Target, dihydrodipicolinate reductase from Pseudooceanicola marinus (possibly one domain of it): MSLSHHTVPHGLCALACLAFLSPPAEASDTHTISNRNDFVALVAGAQLSALGVTMRIDGDGRIRGEMLGTGLSGRWHWRDDLFCRQLSWGDRRSKEECQTVTLISQTLRFTSDAGEGQSKDFWLRR
Binder, the 63-residue starting design: VLAFLKFLFKNLKNNDSNEKVKEAFEILEKMSEKYSKEGGPKKEELRKIIDFFIELIAEFYFQ

Predicted structure:
């Protein structure tokens, strides 16, 4: 007397429809700046603008600009794939912050905490 | 100056839902109402207003 088991789980047939590879949607104009030389080439001679703020980032590690007409200055260096900077205005001085840099069309996006924090956008003007 | 600051912070509010930006715009609206009845801020008041908003801008962009 042969013994046979019965069961075929019907749920496995439905999973075949999910076996395809669906590529993620991609932002075609997005480019992460991963090294110092590319960063300098991008910002040299450009003005970075946001509402109430203008800045210029020099290849020698200086930052110059203003907030509502008040002078803004700073220093930067590149470390690994990060833009690390410290800023001063009036009697105030920021902490050093290391950020990822992403070019999105004509906008530079700086993302704090090595890319894990908040992002702020500056328009590039030449 | 107040009109420029209102324009600036209105655009920030519209493009970013940051609570500090919303608060700054509300403060600017109240100042605008006050100073429209008084003919604008005095020089000393204007300096204090500008310094206040410089610190808000710095906090928004560089904190």
């Amino acid at each position: 007397m042969s013994l046979s088991h019965h069961t075929v789980p019907h749920g496995l047939c439905a999973l075949a429809c999910l076996a395809f590879l669906s590529p993620p949607a991609e932002a075609s104009d997005t480019h992460t700046i991963s090294n110092r030389n590319d960063f300098v080439a991008l910002v040299a001679g450009a003005q970075l603008s946001a509402l109430g703020v203008t800045m210029r980032i020099d290849g020698d590690g200086r930052i110059r600009g203003e907030m509502l007409g008040t002078g803004l200055s700073g220093r930067w260096h590149w470390r690994d794939d990060l833009f690390c900077r410290q800023l001063s205005w009036g009697d105030r001085r920021s902490k050093e912050e290391c950020q990822t840099v992403t070019l999105i069309s004509q906008t530079l996006r700086f993302t704090s905490d090595a890319g894990e924090g908040q992002s702020k956008d500056f328009w590039l003007r030449r | 100056v107040l009109a420029f600051l209102k324009f600036l912070f209105k655009n920030l509010k519209n493009n970013d839902s940051n609570e500090k930006v919303k608060e700054a715009f509300e403060i600017l609206e109240k100042m605008s109402e006050k100073y429209s009845k008084e003919g604008g801020p005095k020089k000393e008041e204007l300096r204090k207003i500008i310094d206040f908003f410089i610190e808000l801008i710095a906090e928004f962009y560089f904190q």

Dihydrodipicolinate reductase is an enzyme of bacterial lysine biosynthesis. The binder is a small helical protein that meets the target with two of its helices, helix 1 near the start of the chain and helix 3 at the end. Every structure here is a computed model, and the effect of each mutation on binding is likewise predicted by scoring those modelled interfaces, not measured.

The site on the target is a sheet surface with loops beside it. The strands contribute A50, V53, M55, M67, T70, L72, R85, L87, K120 and F122; the loops contribute L51, G52, L68, W89 and R92. Much of this is greasy, with positive charge at R85, R92 and K120.

In the starting model, helix 1 of the binder lies over the target's loops: F4 and L5 rest on L68, L8 touches L51 and G52, and N11 and L12 reach L51. Helix 3 carries more of the contact. Binder I54 and I57 cover L68, with I57 also on M67, and A58 sits against M67 and W89. E55 forms a salt bridge with R92 and a hydrogen bond to W89. F60 lies on K120. Y61 packs among A50, V53, K120 and F122 while its side chain hydrogen-bonds to the backbone of L51. F62 is surrounded by V53, M55, M67, L72, L87 and F122. This design is the first baseline; each candidate below changes one or two residues of the baseline current at that point.

The first candidate carries F to V at position 60, and binding of the target by this binder is predicted to remain comparable. The baseline stays as it is. F60 packs on the target's K120; V60 gives up that packing, but its backbone hydrogen-bonds to K120. Nearby, Y61 loses its hydrogen bond to L51. A smaller hydrophobic side chain seems tolerable here, perhaps because the gains and losses roughly offset.

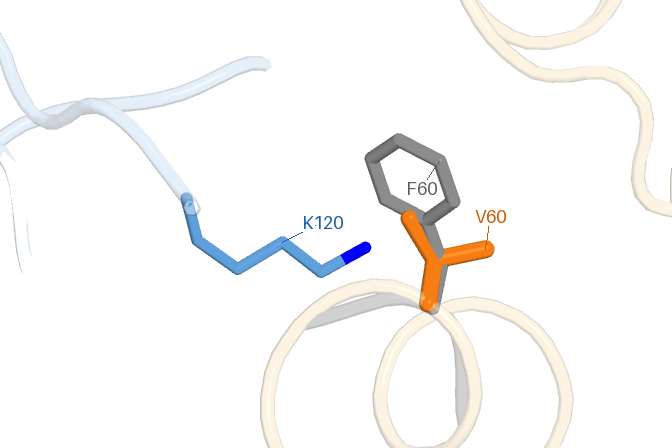
Close-up of F to V at position 60, with the old side chain in gray, the new one in orange and target residue K120 in blue. These views use one predicted model apiece and draw its polar contacts as dashes; the discussion ignores those that don't recur across predictions.

With Y to F at position 61 applied to the same baseline, binding to the target is presumably much reduced, and the mutation is dropped. Y61 packs among A50, V53, K120 and F122 and bonds to the backbone of L51. F61 cannot be placed with confidence, so its new contacts are unreadable. Phenylalanine lacks the hydroxyl, so its side chain cannot make that hydrogen bond. This may contribute, but the previous candidate also lost the bond without a clear penalty, so it is unlikely to be the whole story.

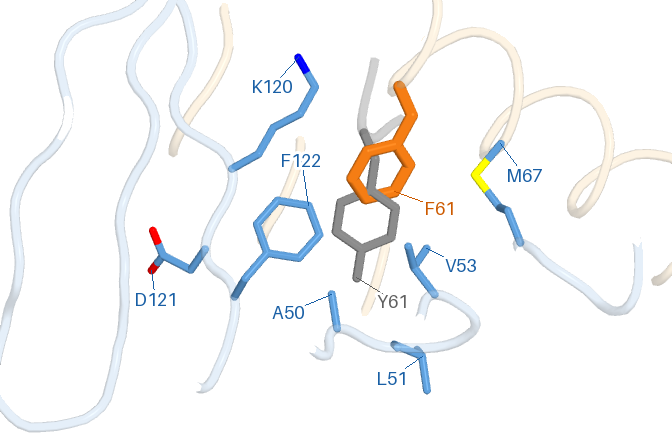
Close-up of Y to F at position 61, with target residues A50, L51, V53, M67, K120, D121 and F122.

The next candidate combines L to I at position 8 with F to Y at position 60, and the model says the pair greatly strengthens the interface with the target. Both mutations are carried forward into a new baseline. I8 keeps its contact with L51 but not with G52. Y60 still packs on K120 and adds a backbone hydrogen bond to it. Elsewhere, Y61 gains packing on L51 and F62 gains packing on R85. A tyrosine can offer K120 both an aromatic face and a polar group, which may help, but the two mutations arrive together and neither can be credited alone.

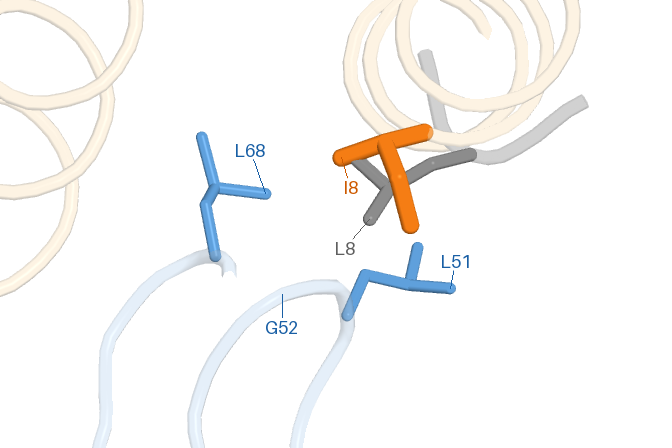
Close-up of L to I at position 8, with target residues L51, G52 and L68.

Next entry, I to A at position 57, binder against the target: a predicted improvement on the running best. A57 joins the baseline. Despite losing most of its side chain, this residue still touches M67 and L68. On helix 1, F4 and I8 now both pack on L68, while on helix 3 Y61 loses L51 and F62 loses V53. One plausible reading is that the smaller residue leaves room for helix 1 to settle against L68.

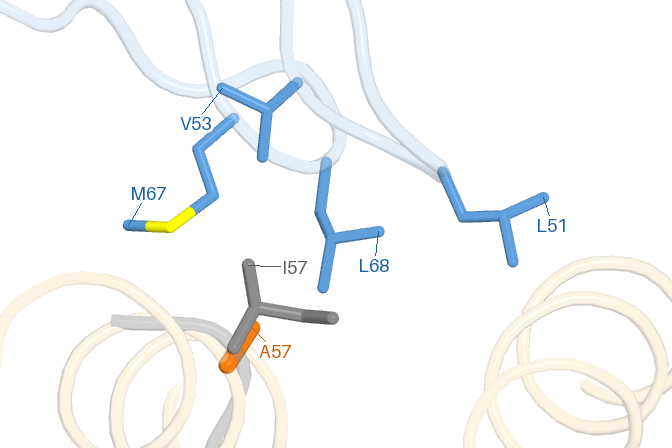
Close-up of I to A at position 57, with target residues L51, V53, M67 and L68.

Introducing L to V at position 5 together with E to F at position 55 is predicted to decrease the binder's affinity for the target sharply. The baseline is kept. L5 packs on L68, whereas V5 makes no lasting contact. E55 gives up its salt bridge with R92 and its hydrogen bond to W89; F55 merely packs on R92. N11 also loses L51. A neutral ring cannot replace a negative charge beside an arginine, which likely matters, but the shares of the two mutations remain unknown.

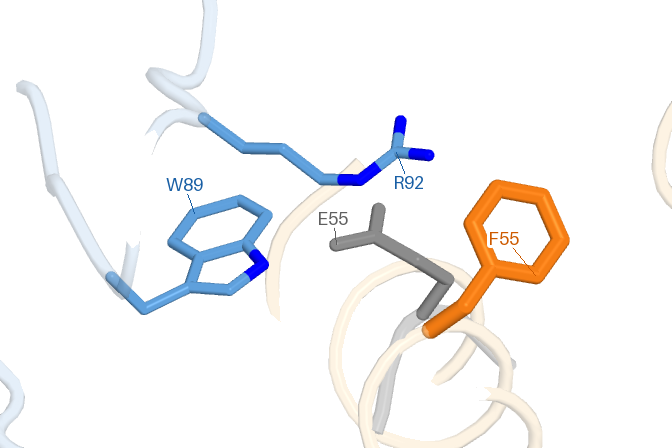
Close-up of E to F at position 55, with target residues W89 and R92.

Binding of the target by this binder after F to Y at position 62 is expected to deteriorate badly, so F62 stays. The new ring touches the same target residues as the old one: M55, M67, L72, R85, L87 and F122. What disappears is the hydrogen bond from this residue's backbone to R85, along with F4's packing on L68. The added hydroxyl is polar and most of these neighbors are greasy, so burying it probably carries a cost.

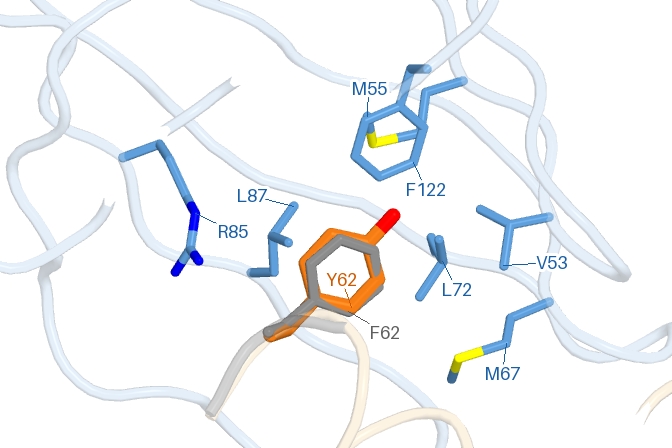
Close-up of F to Y at position 62, with target residues V53, M55, M67, L72, R85, L87 and F122.

With I to V at position 54 and Y to F at position 61 applied together, binding to the target is presumably far weaker, and neither mutation is kept. In the baseline, I54 packs on L68 and T70, and Y61 packs on A50, V53 and F122 while bonding to the backbone of L51. Neither replacement has a trustworthy position in the model. The missing hydroxyl at position 61 is again a likely contributor, while the effect of V54 cannot be judged from this pair.

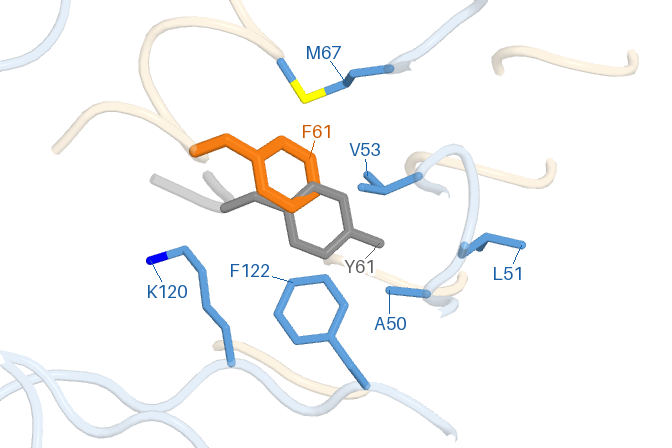
Close-up of Y to F at position 61, with target residues A50, L51, V53, M67, K120 and F122.

The model says F to I at position 9 greatly weakens the interface with the target, and the baseline stands. F9 has only marginal contact with L68, and I9 has none that lasts. The larger changes are around it on helix 1: L5 and I8 lose L68 and N11 loses L51, while F4 gains L51. The aromatic ring may therefore matter more for how helix 1 settles than for its own contact.

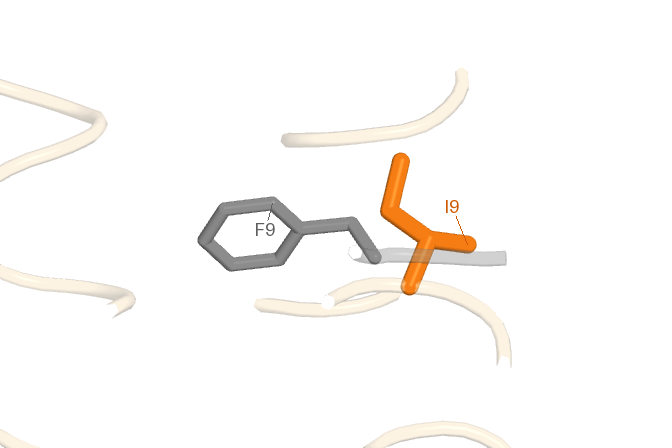
Close-up of F to I at position 9, with the old binder laid onto the new pose and no target residue close enough to be drawn.

Next entry, L to F at position 12, binder against the target: a large predicted regression from the running best. L12 remains in the baseline. It packs on L51, but F12 scarcely meets that residue, and L5 loses its contact with L68. Phenylalanine is just as greasy but bulkier, so size or shape is the more likely problem.

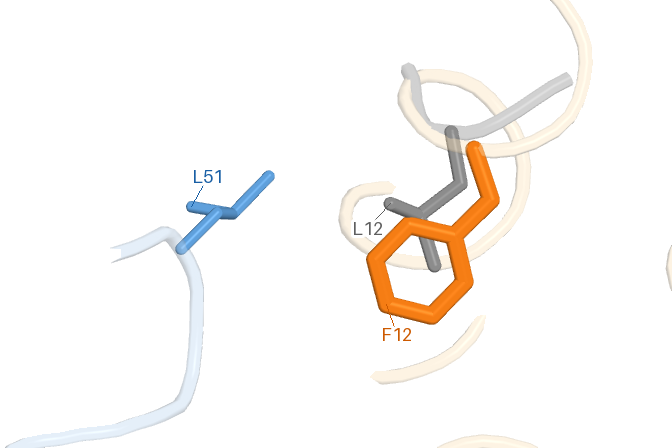
Close-up of L to F at position 12, with the old binder laid onto the new pose and target residue L51.

Introducing A to K at position 58 and Y to H at position 60 is predicted to lower the binder's affinity for the target by a wide margin. Both are set aside. A58 sits against M67 and W89, and Y60 packs on K120 and hydrogen-bonds to it through its backbone. Neither new side chain is placed reliably, so the contacts do not explain the drop. A long, charged lysine is an unlikely match for the space a small alanine occupies, but the pair does not show which mutation does the harm.

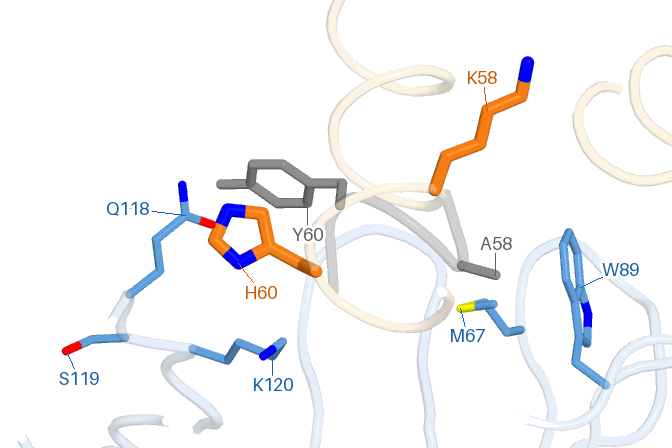
Close-up of A to K at position 58 and Y to H at position 60, with target residues M67, W89, Q118, S119 and K120.

Binding of the target by this binder after E to R at position 55 is predicted to deteriorate severely, so E55 is retained. R55 still packs on the target's R92, but the salt bridge and the hydrogen bond to W89 are gone. L5 also loses L68, and F62 loses its packing on R85. The plain inference is charge: an attractive pair has become two positive groups side by side.

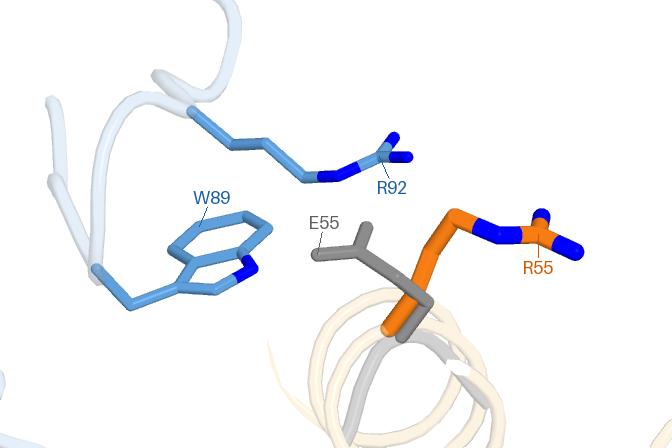
Close-up of E to R at position 55, with target residues W89 and R92.

With E to K at position 55 applied, binding to the target is presumably much reduced as well, and the baseline does not move. K55 packs on R92 with like charge close by, and again both the salt bridge and the bond to W89 are missing. L5 loses L68, and F62 loses its backbone hydrogen bond to R85. A different positive side chain gives the same result, which supports the charge explanation.

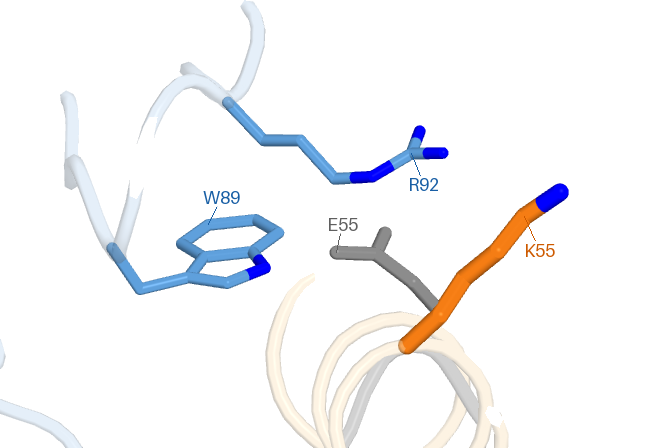
Close-up of E to K at position 55, with target residues W89 and R92.

The model says A to Q at position 57 weakens the interface with the target by a large margin, and A57 is kept. The alanine packs on M67 and L68; the glutamine has no dependable position, so its contacts cannot account for the loss. Glutamine is both larger and more polar than alanine, and either property could be unwelcome beside two greasy residues.

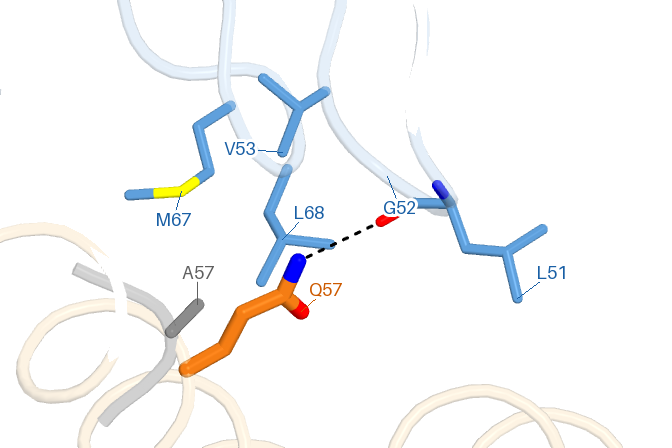
Close-up of A to Q at position 57, with target residues L51, G52, V53, M67 and L68.

Next entry, I to V at position 54, this time alone, binder against the target: a predicted improvement on the running best. V54 is carried forward. It keeps the contacts with L68 and T70 and adds W89, while on helix 1 I8 gains G52 and F9 packs on L68. The slightly smaller side chain may simply fit better. The result also clarifies the earlier pair: on that same baseline, V54 without F61 is favorable, so the predicted loss there depends on F61.

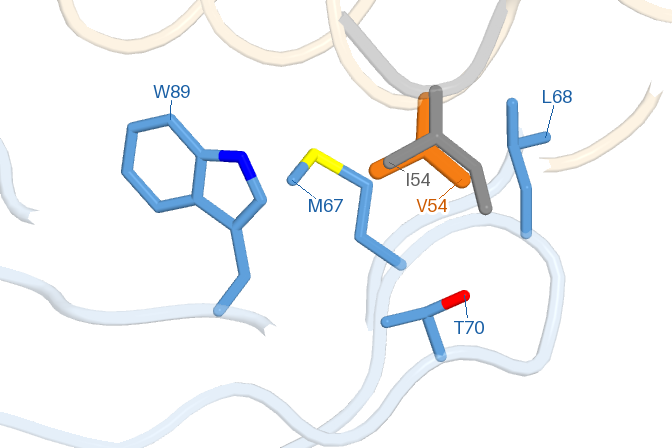
Close-up of I to V at position 54, with target residues M67, L68, T70 and W89.

Introducing V to A at position 54 is predicted to cut the binder's affinity for the target heavily, and V54 stays. A54 touches M67 and L68 but no longer T70 or W89. Helix 1 loses F4 and F9 from L68 and I8 from G52. There are gains too: E59 forms a salt bridge with R92, Y61 reaches M67 and F62 reaches V53. They evidently do not compensate, probably because alanine is too small to fill this spot.

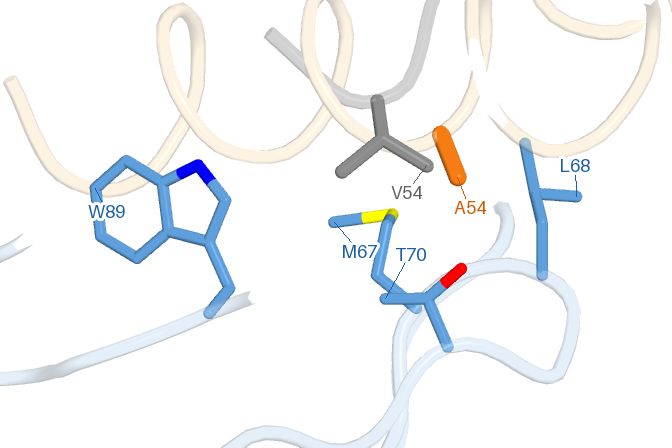
Close-up of V to A at position 54, with target residues M67, L68, T70 and W89.

Binding of the target by this binder after F to Y at position 7 is predicted to remain comparable, and the baseline keeps F7. Neither the phenylalanine nor the tyrosine makes a lasting contact with the target. An added hydroxyl that meets nothing on the target would be expected to change little.

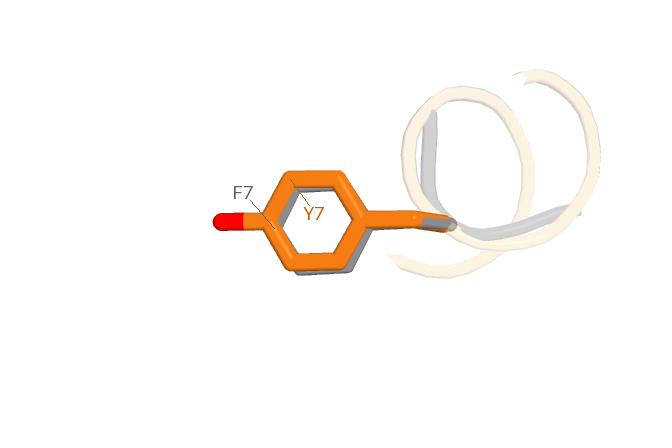
Close-up of F to Y at position 7, with no target residue close enough to be drawn.

With F to Y at position 9 applied, binding to the target is presumably far poorer, and F9 stays. F9 packs on L68, a contact Y9 does not hold. L5 also loses L68, and I8 loses both L51 and G52, while F4 and F7 pick up L51. Tyrosine keeps the ring but adds a polar group, which may suit this greasy setting less well.

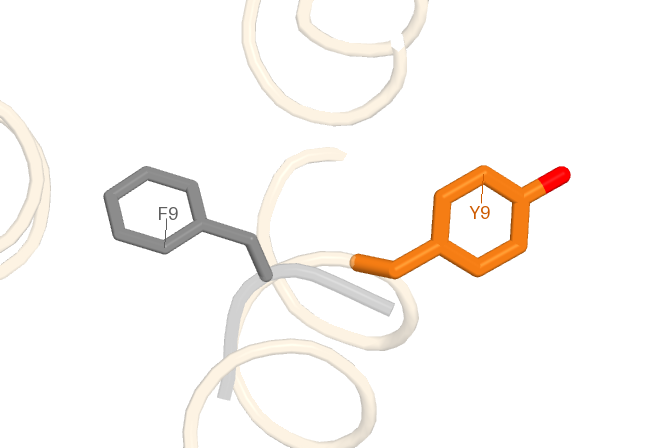
Close-up of F to Y at position 9, with the old binder laid onto the new pose and no target residue close enough to be drawn.

The overall best is therefore the baseline carrying I8, V54, A57 and Y60, predicted to bind far better than the starting design.

Final binder sequence: VLAFLKFIFKNLKNNDSNEKVKEAFEILEKMSEKYSKEGGPKKEELRKIIDFFVELAAEYYFQ

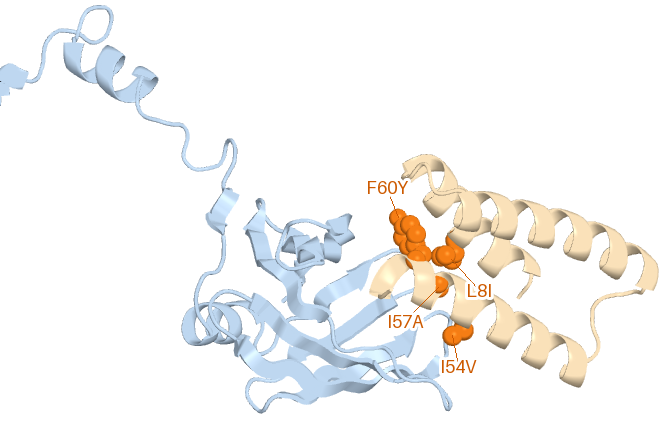
The whole final complex, with the target in pale blue, the binder in pale orange and the side chains that differ from the start as orange spheres.

What does this target want from a binder? The predictions favor a greasy helix 3 with a few well-placed polar groups, supported by a helix 1 that rests on L51 and L68.

On helix 3, position 55 calls for a negative side chain, which pairs with R92 and bonds to W89; arginine and lysine both fare far worse. Position 61 favors tyrosine, whose ring packs on the strands while its hydroxyl can serve the L51 backbone; phenylalanine is heavily penalized on two different baselines. Position 62 favors phenylalanine among mostly greasy neighbors, and even one added hydroxyl looks costly. Position 54 wants a medium-sized greasy residue: valine is favored over isoleucine, and alanine falls well short. Position 57 wants something small, with alanine favored over isoleucine and glutamine strongly disfavored.

On helix 1, position 9 favors phenylalanine over both isoleucine and tyrosine, although its own contact is modest. Position 12 favors leucine over the bulkier phenylalanine. Position 7 points away from the contacts and tolerates either ring.

Other positions are less certain. I8 and Y60 are favored as a pair, with their separate contributions unresolved. Phenylalanine and valine look equivalent at position 60 in the starting design. L5 and A58 make sensible greasy contacts, but their replacements were tested only alongside other mutations.

The things to avoid are positive charge facing R92, extra polarity among the greasy residues around F62, and side chains too large or too small for the space beside L68. A mutation can also matter beyond its own contacts, as position 9 suggests, so the neighboring residues deserve a look each time.